Mutating an antibody Fv against accessory gene regulator A

The target was accessory gene regulator A from Lactobacillus.

Target sequence: MKYTVIICDDDLAQASILALKLGIAAMMQPDEVKLEIGTIAQNADKVLNYLHDHPLDGGIYFLDIELSDNQDDTNGVDLAEKIKQLDSRVQIVFVTAYNEYMELTYQRRIGSIDYINKNNPDLQQRLNETVRDAVDNLSKANFSKKMTLSYRLGRIIRNVNIYYISTTRAPHNA

Starting Fv, numbered sequentially along its heavy (H:) and light (L:) chains: VH: EVKLVESGGGLVKPGGSLKLSCTASGITISKYGMSWVRQIPEKRLEWVASIFPTGRTNYPDSVKGRFTISRDNVRNILYLQMSSLRSEDTALYYCARRGKRDYWGQGTLVTVSS VL: DIVMTQAAFSNPVTLGTSASISCRSTKSLVDKDGVQELYWYLQKPGQSPQLLIYQASNRASGVPDRFSSSGSGTDFTLRISRVEAEDVGVYYCAQGLNGLETFGGGTKLEIK

Backbone model:
């Protein structure tokens, strides 16, 4: 089974490090599972252009939230909303330095499967688990009842409680 | 090109009120954490208010209950409503977009003096 | 309350040599996710503060690699290799735990 991964981060060095870590996470999967990088995008338009040229039914998207601020001012949450209109089985993972956007992802009803601070010292372990969860979701005819309900319930309740305390500050405020 | 321009500073008596504005261009302020930070020249910086994309706000105890951060998302303007002003509130007040790309205005001077 | 402590002055440095600026907090800056909420700012003469380092070790966008930060918990050091004339100013550390922000008193870097 091949699964397409898309990375969006305007810092290409950080995007490259994430791609390397996702390669390691892929090796933790059963041998029949293959992850393939579709694109490493530095802005939202490159992701959307990729999807227009290569429509996906269940891509795995690793998005930073603070992207370029010199054009459309599209952030990673805005991008996630647009991706959901193009990929009905989308697996969204936010990988960002800032926890304060987590509440916004719930208000906008993104339904991401994880929200990971990229400076977390356990980042590799978090990525291993998130990749496993994304592959499990996509390998089923329906999302697991837990994961589908977690999108709907977690948008409103569970993840807001977990991250609410830590997302009330900006990084350079913090 | 991001630009933040503060205005509304001036001289005010203790116990008075003042509303600061920060006009933003080149960014959409509702998408980022925005803050007010004050400084007596060549003295310590002091954070005084933040507003997050969700509309959530936060303040230090020194100004809580006296200062209110708000924004007009249509006009792209950040505000700081200050009340019950004290002489220790005298400072240069910066408007800032916070994040991995940090942007600060030039500041507007507030003087609280009898 | 968390107090951030810096010496008010560094020794004047010769252009092209290294400088180090220390910062101490009264409390560990490691948050519940294991992230160190320490930040470094530079305020050049007559300018607004600018972010140099976020979350203890990450350079902000556009900051040269001659700036680096080390330390953990309560003790942190900003290191500037090959100091340039444009590095003159006041360096502030700041903590950001629990939705609060506290700046140190600043350390003035001077060129001899």
């Amino acid at each position: 089974m091949k699964y397409t991964v898309i990375i969006c981060d305007d810092d290409l060095a950080q995007a490259s490090i994430l791609a390397l870590k996702l390669g390691i996470a892929a090796m933790m999967q059963p041998d029949e599972v293959k992850l393939e990088i579709g694109t490493i995008a530095q802005n939202a338009d490159k992701v959307l252009n990729y999807l227009h040229d290569h429509p996906l039914d269940g891509g795995i998207y690793f998005l930073d939230i603070e992207l370029s601020d010199n054009q459309d001012d599209t952030n990673g949450v805005d991008l996630a909303e647009k991706i959901k209109q193009l990929d009905s089985r989308v697996q969204i993972v936010f990988v960002t330095a800032y926890n304060e956007y987590m509440e916004l992802t719930y208000q906008r009803r993104i339904g991401s499967i994880d929200y990971i601070n990229k400076n977390n010292p356990d980042l590799q372990q978090r990525l291993n688990e998130t990749v496993r969860d994304a592959v499990d979701n996509l390998s089923k005819a329906n999302f697991s009842k837990k994961m589908t309900l977690s999108y709907r319930l977690g948008r409103i309740i569970r993840n807001v409680n977990i991250y609410y305390i830590s997302t009330t500050r900006a990084p350079h405020n913090a | 090109e991001v630009k933040l321009v503060e205005s509304g500073g001036g001289l005010v008596k203790p116990g008075g009120s003042l509303k600061l504005s920060c006009t933003a261009s080149g960014i959409t302020i509702s998408k980022y954490g925005m803050s007010w930070v004050r400084q007596i020249p060549e003295k310590r910086l002091e954070w005084v208010a933040s507003i997050f994309p969700t509309g959530r706000t936060n303040y230090p105890d020194s100004v809580k209950g006296r200062f209110t951060i708000s924004r007009d998302n249509v006009r792209n303007i950040l505000y700081l409503q200050m009340s019950s002003l004290r002489s220790e509130d005298t400072a240069l007040y910066y408007c800032a977009r916070r994040g991995k790309r940090d942007y600060w205005g030039q500041g507007t001077l507030v003087t609280v003096s009898s | 309350d968390i107090v951030m402590t810096q010496a008010a002055f560094s020794n004047p440095v010769t252009l092209g040599t290294s400088a180090s600026i220390s910062c101490r907090s009264t409390k560990s800056l490691v948050d519940k996710d294991g992230v160190q909420e320490l930040y470094w700012y530079l305020q050049k003469p007559g300018q607004s503060p600018q972010l140099l380092i976020y979350q203890a070790s990450n350079r902000a966008s556009g900051v040269p690699d001659r700036f680096s930060s080390s330390g953990s918990g309560t003790d942190f050091t900003l290191r500037i290799s090959r100091v340039e004339a444009e590095d003159v100013g006041v360096y502030y550390c700041a903590q950001g735990l629990n939705g609060l922000e506290t700046f140190g008193g600043g350390t003035k870097l001077e060129i001899k």

All structures and binding outcomes here were computed, not measured.

Round 1 changed H:phenylalanine 52 to glutamine and L:glycine 99 to arginine. H:Phe52 had rested against the target's Glu100, while L:Gly99 grazed Arg169 (unprefixed residues are the target's). The pair made no clear difference to predicted binding, and the parent sequence, the best design so far, was kept. In a shifted pose, glutamine still lay against Glu100, arginine only brushed Glu103, and H:Thr54 left Gln107. Neither new side chain appeared to add a firm interaction.

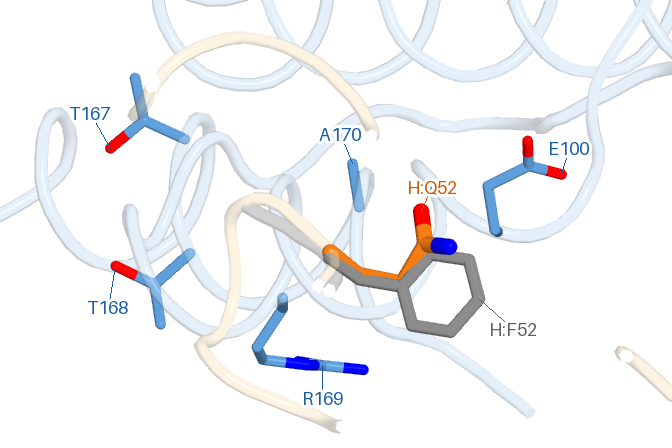
H:Phenylalanine 52 to glutamine near Glu100 and Arg169, with the old side chain gray, the new one orange and target residues blue. In every panel, a dashed line is a polar contact in that particular model; a bond that most other predictions lack is treated as absent in the text.

Round 2 changed L:valine 30 to isoleucine in CDR-L1, where valine made no steady target contact. Of the parent sequence and the variant, neither was predicted to be the better binder, so the parent stayed. Isoleucine also made no steady contact, and its extra carbon presumably had nothing to reach.

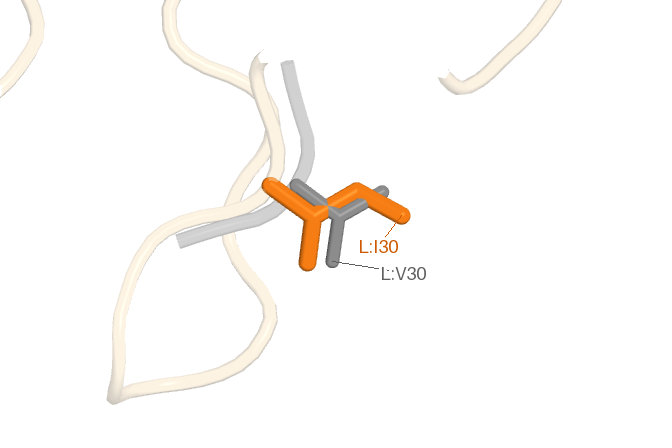
L:Valine 30 to isoleucine, with no target residue close enough to draw.

Round 3 changed H:arginine 56 to tryptophan and L:glycine 99 to serine. The old residues had lightly touched Glu103 and Arg169, respectively. Predicted affinity stood below that of the parent sequence, and both mutations were dropped. The pose moved, and neither replacement held a steady contact. Removing a positive charge near Glu103 may have cost something, though the serine could also have contributed.

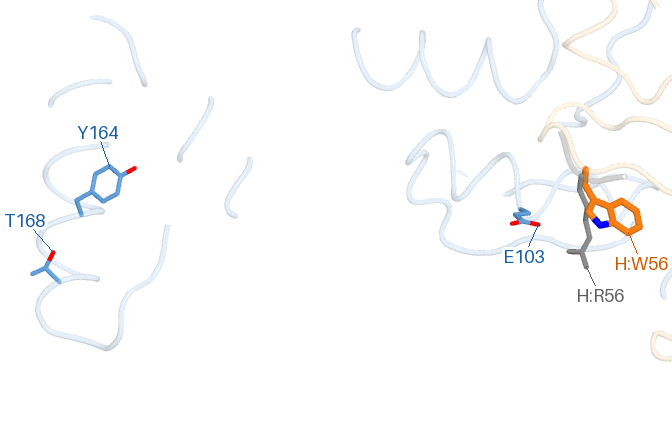
H:Arginine 56 to tryptophan, with Glu103, Tyr164 and Thr168.

Round 4 changed H:tyrosine 32 to proline and L:tyrosine 54 to aspartate. H:Tyr32, in CDR-H1, had lain against Asp73 and hydrogen-bonded to it, while the framework residue L:Tyr54 bonded to Gln14 and leaned on Ala97. Set against the parent sequence, the variant was superior in predicted binding and became the new parent.

Aspartate now hydrogen-bonded to Tyr98, and proline just reached Tyr101. As the pose shifted, H:Pro53 gained contact with Glu100, while H:Thr28 and H:Gly99 lost their backbone hydrogen bonds to Asp73 and Tyr98. Removing two bulky rings may have let the Fv settle more favorably, but neither mutation could be credited alone.

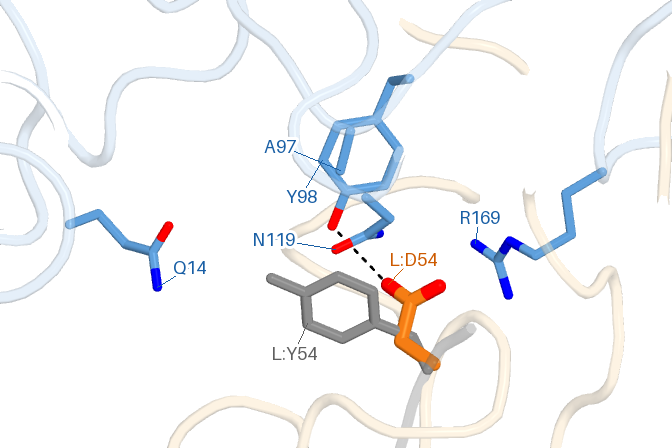
L:Tyrosine 54 to aspartate, with Gln14, Ala97, Tyr98 and Asn119.

Round 5 changed H:threonine 54 to asparagine and L:valine 35 to tyrosine. H:Thr54, in CDR-H2, had nestled against the helical residues Glu103, Leu104 and Gln107, hydrogen-bonding to Glu103. L:Val35 had sat against Asn117 and Asn119. The pair yielded a binder predicted to grip the target far less firmly than the parent sequence, and it was discarded. No reliable pose emerged, so new contacts could not be read. Either site may have depended on a compact, branched side chain.

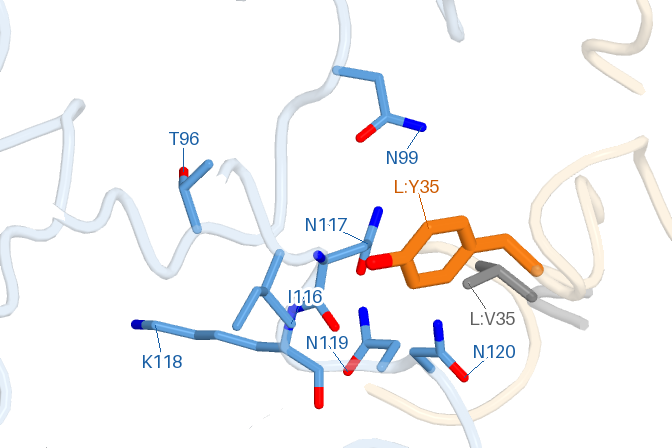
L:Valine 35 to tyrosine, with the variant laid onto the earlier design's pose near Asn117 and Asn119.

Round 6 changed H:glycine 99 to alanine and L:leucine 100 to arginine. The CDR-H3 glycine had skimmed Glu66, Tyr98 and Glu100, and the leucine had skimmed Arg169. Together the mutations hurt predicted binding badly and were not kept.

Alanine added faint contacts with Arg169 and His172, and arginine brushed Ala170. H:Arg98 gained a hydrogen bond to His172 and L:Asp33 a salt bridge to Arg126, but H:Lys100 lost its salt bridge to Asp64. Glycine permits backbone shapes that other residues resist, so replacing it may have disturbed the neighboring lysine, although the light-chain mutation could equally have been responsible.

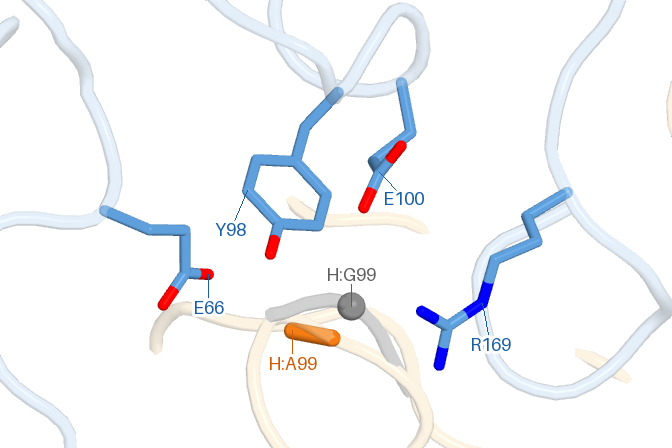
H:Glycine 99 to alanine, with Glu66, Tyr98, Glu100 and Arg169.

Round 7 changed H:phenylalanine 52 to leucine and H:proline 53 to leucine. In the current parent sequence, H:Phe52 lay against Pro171, and H:Pro53 against Glu100 and Tyr101. Of the two designs, the parent was by far the better predicted binder and was retained. The variant could not be placed on the target with confidence. Proline restricts the backbone, so its loss may have altered CDR-H2, but the aromatic ring next door was removed too.

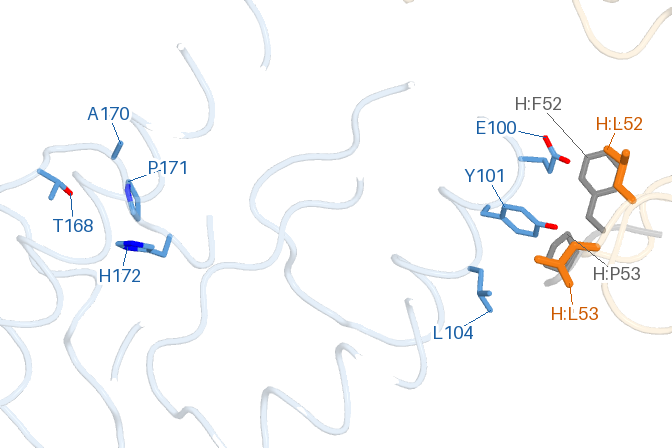
H:Phenylalanine 52 to leucine and H:proline 53 to leucine, with Glu100, Tyr101, Leu104 and Pro171.

Round 8 changed L:glutamate 37 to tyrosine in CDR-L1, where glutamate had made only glancing contact with Arg169. Predicted affinity stood above that of the parent sequence, and the mutation was carried forward. Tyrosine hydrogen-bonded to Asn99, although L:Val35 slipped off Asn119. As the only mutation, it could take the credit. Its ring probably held the hydroxyl within reach of Asn99, and shedding a negative charge may also have suited this largely acidic surface.

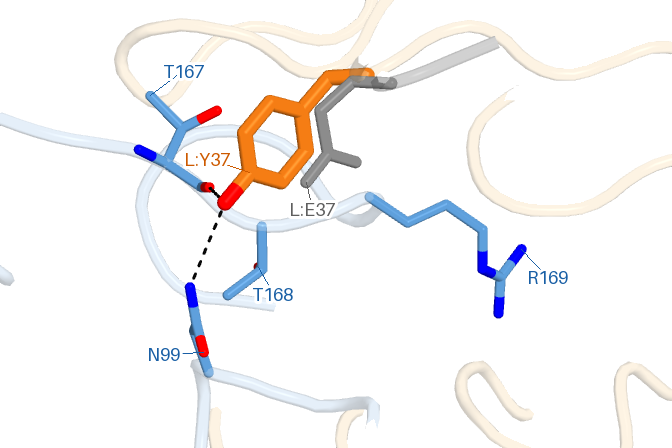
L:Glutamate 37 to tyrosine, with Asn99, Thr168 and Arg169.

Round 9 changed H:asparagine 58 to aspartate and L:glycine 96 to asparagine, at positions with no lasting target contact. When the variant was compared with the parent sequence, predicted binding was about the same, and the parent stayed. The pose shifted and L:Val35 returned to Asn119, but neither new residue engaged the target, which probably explained the lack of effect.

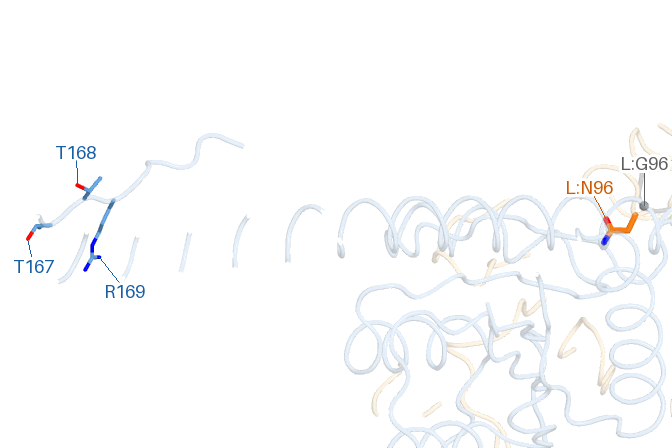
L:Glycine 96 to asparagine, with Thr167, Thr168 and Arg169.

Round 10 changed H:glycine 33 to arginine and H:tyrosine 103 to arginine. H:Gly33, in CDR-H1, had scarcely reached Glu100, and H:Tyr103, in CDR-H3, had no steady contact. This produced a binder predicted to hold the target more firmly than the parent sequence, which it replaced.

H:Arg33 lay along Glu100 and formed a salt bridge with it, while H:Arg103 stayed clear of the target. In the shifted pose, H:Phe52 met Glu100, H:Pro53 traded Glu100 for Leu104, and the H:Thr54 backbone bonded to Gln107. H:Lys31 lost a hydrogen bond to the Asp73 backbone. The new salt bridge was the likeliest source of the gain, though the two arginines were never tested separately.

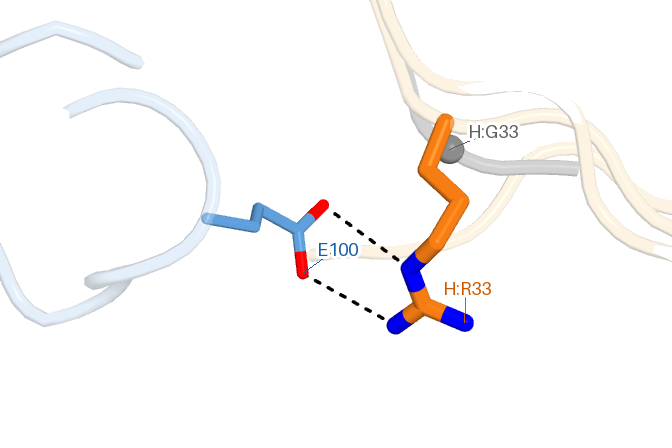
H:Glycine 33 to arginine beside Glu100.

Round 11 changed H:proline 53 to tryptophan and H:glycine 99 to arginine. The proline had rested on Tyr101 and Leu104, and the glycine had grazed Glu66 and Tyr98. These mutations greatly weakened predicted binding relative to the parent sequence and were dropped.

Tryptophan spread over Tyr101, Glu103, Leu104 and Gln107 and bonded to the Glu100 backbone. Arginine formed a salt bridge with Glu100, bonded to the Asn173 backbone and pressed against Glu66, Tyr98 and Ala174. However, the pose moved, H:Arg33 stopped packing against Glu100, and H:Thr54 no longer packed against Glu103 or Leu104. The large side chains may have made their contacts by displacing better-fitting neighbors.

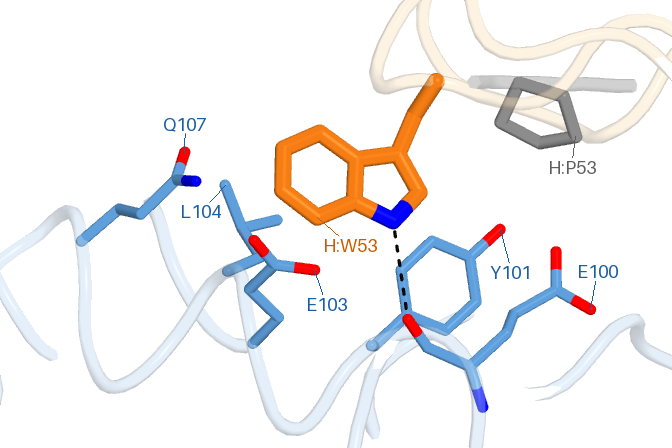
H:Proline 53 to tryptophan, with Glu100, Tyr101, Glu103, Leu104 and Gln107.

Round 12 changed L:asparagine 58 to glutamine in CDR-L2, where asparagine had lightly touched Asn119. Neither the parent sequence nor the variant emerged as the better predicted binder, so the parent remained. The longer amide hydrogen-bonded to Asn119, but such a bond may have done little more than replace one with water.

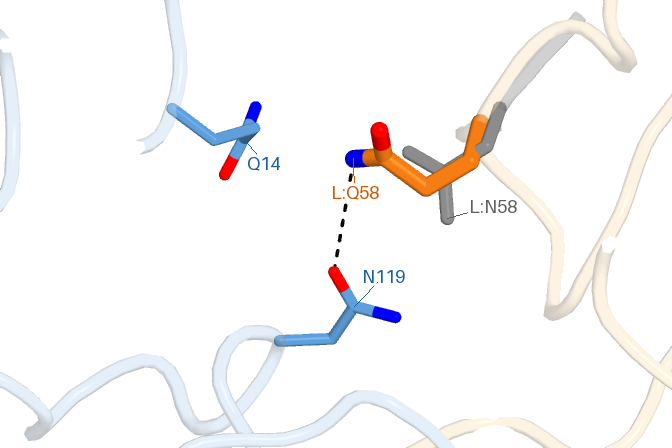
L:Asparagine 58 to glutamine, with Gln14 and Asn119.

Round 13 changed H:threonine 54 to tyrosine. Threonine had fitted against Glu103, Leu104 and Gln107, with its backbone bonded to Gln107. Predicted affinity fell below that of the parent sequence, and threonine was kept. Tyrosine retained only the Glu103 contact, and H:Pro53 lost Leu104. New contacts from H:Lys31 to the Asp73 backbone and from H:Arg101 to Ser68 did not compensate. This single mutation suggested that threonine's compact shape fitted the helix better than a large ring.

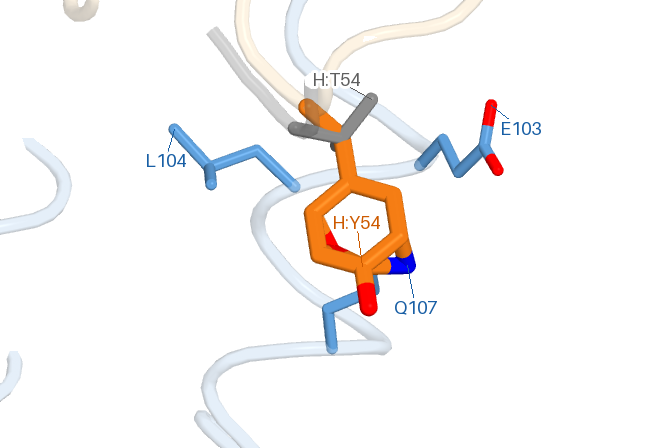
H:Threonine 54 to tyrosine, with Glu103, Leu104 and Gln107.

Round 14 changed H:lysine 31 to serine and H:proline 53 to leucine. The lysine had lain against Asp73 and formed a salt bridge with Asp78, while the proline contacted Tyr101 and Leu104. Set against the parent sequence, the variant was far inferior in predicted binding and was discarded.

Serine only brushed Glu66 and Tyr101, whereas leucine preserved the proline's contacts. CDR-H1 picked up Asp69, Gln71 and Glu66, but H:Thr28 lost its bond to Asp73, H:Arg33 its packing against Glu100, and H:Thr54 its contact with Leu104. The missing salt bridge, the loss of proline's rigidity, or both could have been responsible.

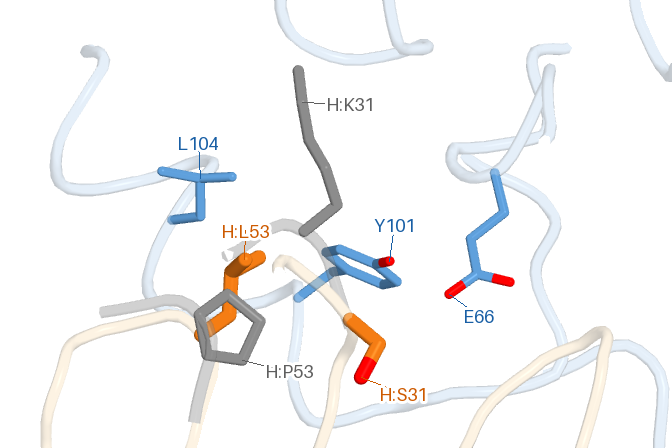
H:Lysine 31 to serine and H:proline 53 to leucine, with the old binder laid onto the new pose near Glu66, Tyr101 and Leu104.

The best design overall came from round 10 and carried H:Pro32, H:Arg33, H:Arg103, L:Tyr37 and L:Asp54. It was predicted to bind far better than the starting Fv, with a confidently modelled interface.

Final sequence: VH: EVKLVESGGGLVKPGGSLKLSCTASGITISKPRMSWVRQIPEKRLEWVASIFPTGRTNYPDSVKGRFTISRDNVRNILYLQMSSLRSEDTALYYCARRGKRDRWGQGTLVTVSS VL: DIVMTQAAFSNPVTLGTSASISCRSTKSLVDKDGVQYLYWYLQKPGQSPQLLIDQASNRASGVPDRFSSSGSGTDFTLRISRVEAEDVGVYYCAQGLNGLETFGGGTKLEIK

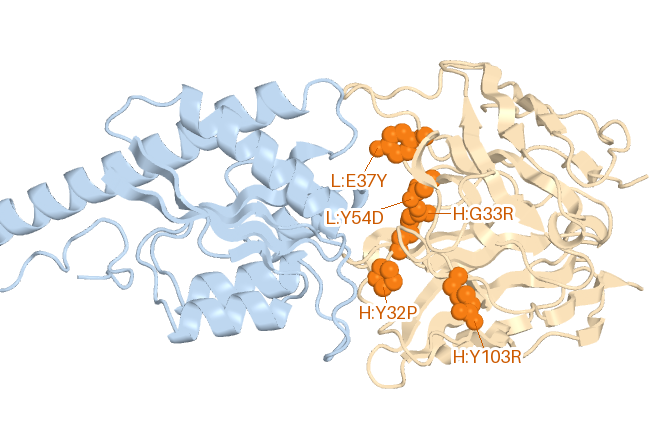
The whole final complex, with the target pale blue, the binder pale orange and side chains that differ from the start as orange spheres.

For this target, the predictions favored positively charged heavy-chain residues facing its acidic ones. In the final model, H:Lys31 paired with Asp78, H:Arg33 with Glu100, H:Arg56 with Glu103, H:Arg97 with Glu66, H:Lys100 with Asp10 and Asp64, and H:Arg101 with Asp73. Against the helix bearing Tyr101, Leu104 and Gln107, they favored the compact H:Pro53 and H:Thr54. On the light chain they favored hydrogen-bonding side chains, with L:Asp31 and L:Tyr37 meeting Asn99, L:Asp54 meeting Tyr98, and L:Gln55 meeting Ala97 and Asn119, alongside the small L:Val35 against Asn117 and Asn119.

The predictions argued against a bulky ring in place of H:Thr54. They also argued for leaving H:Pro53 and H:Gly99 alone, since every variant replacing either fared far worse, though each carried a second mutation. Changes confined to residues out of the target's reach offered no clear benefit, and added contacts were a poor guide when they came at the expense of existing ones.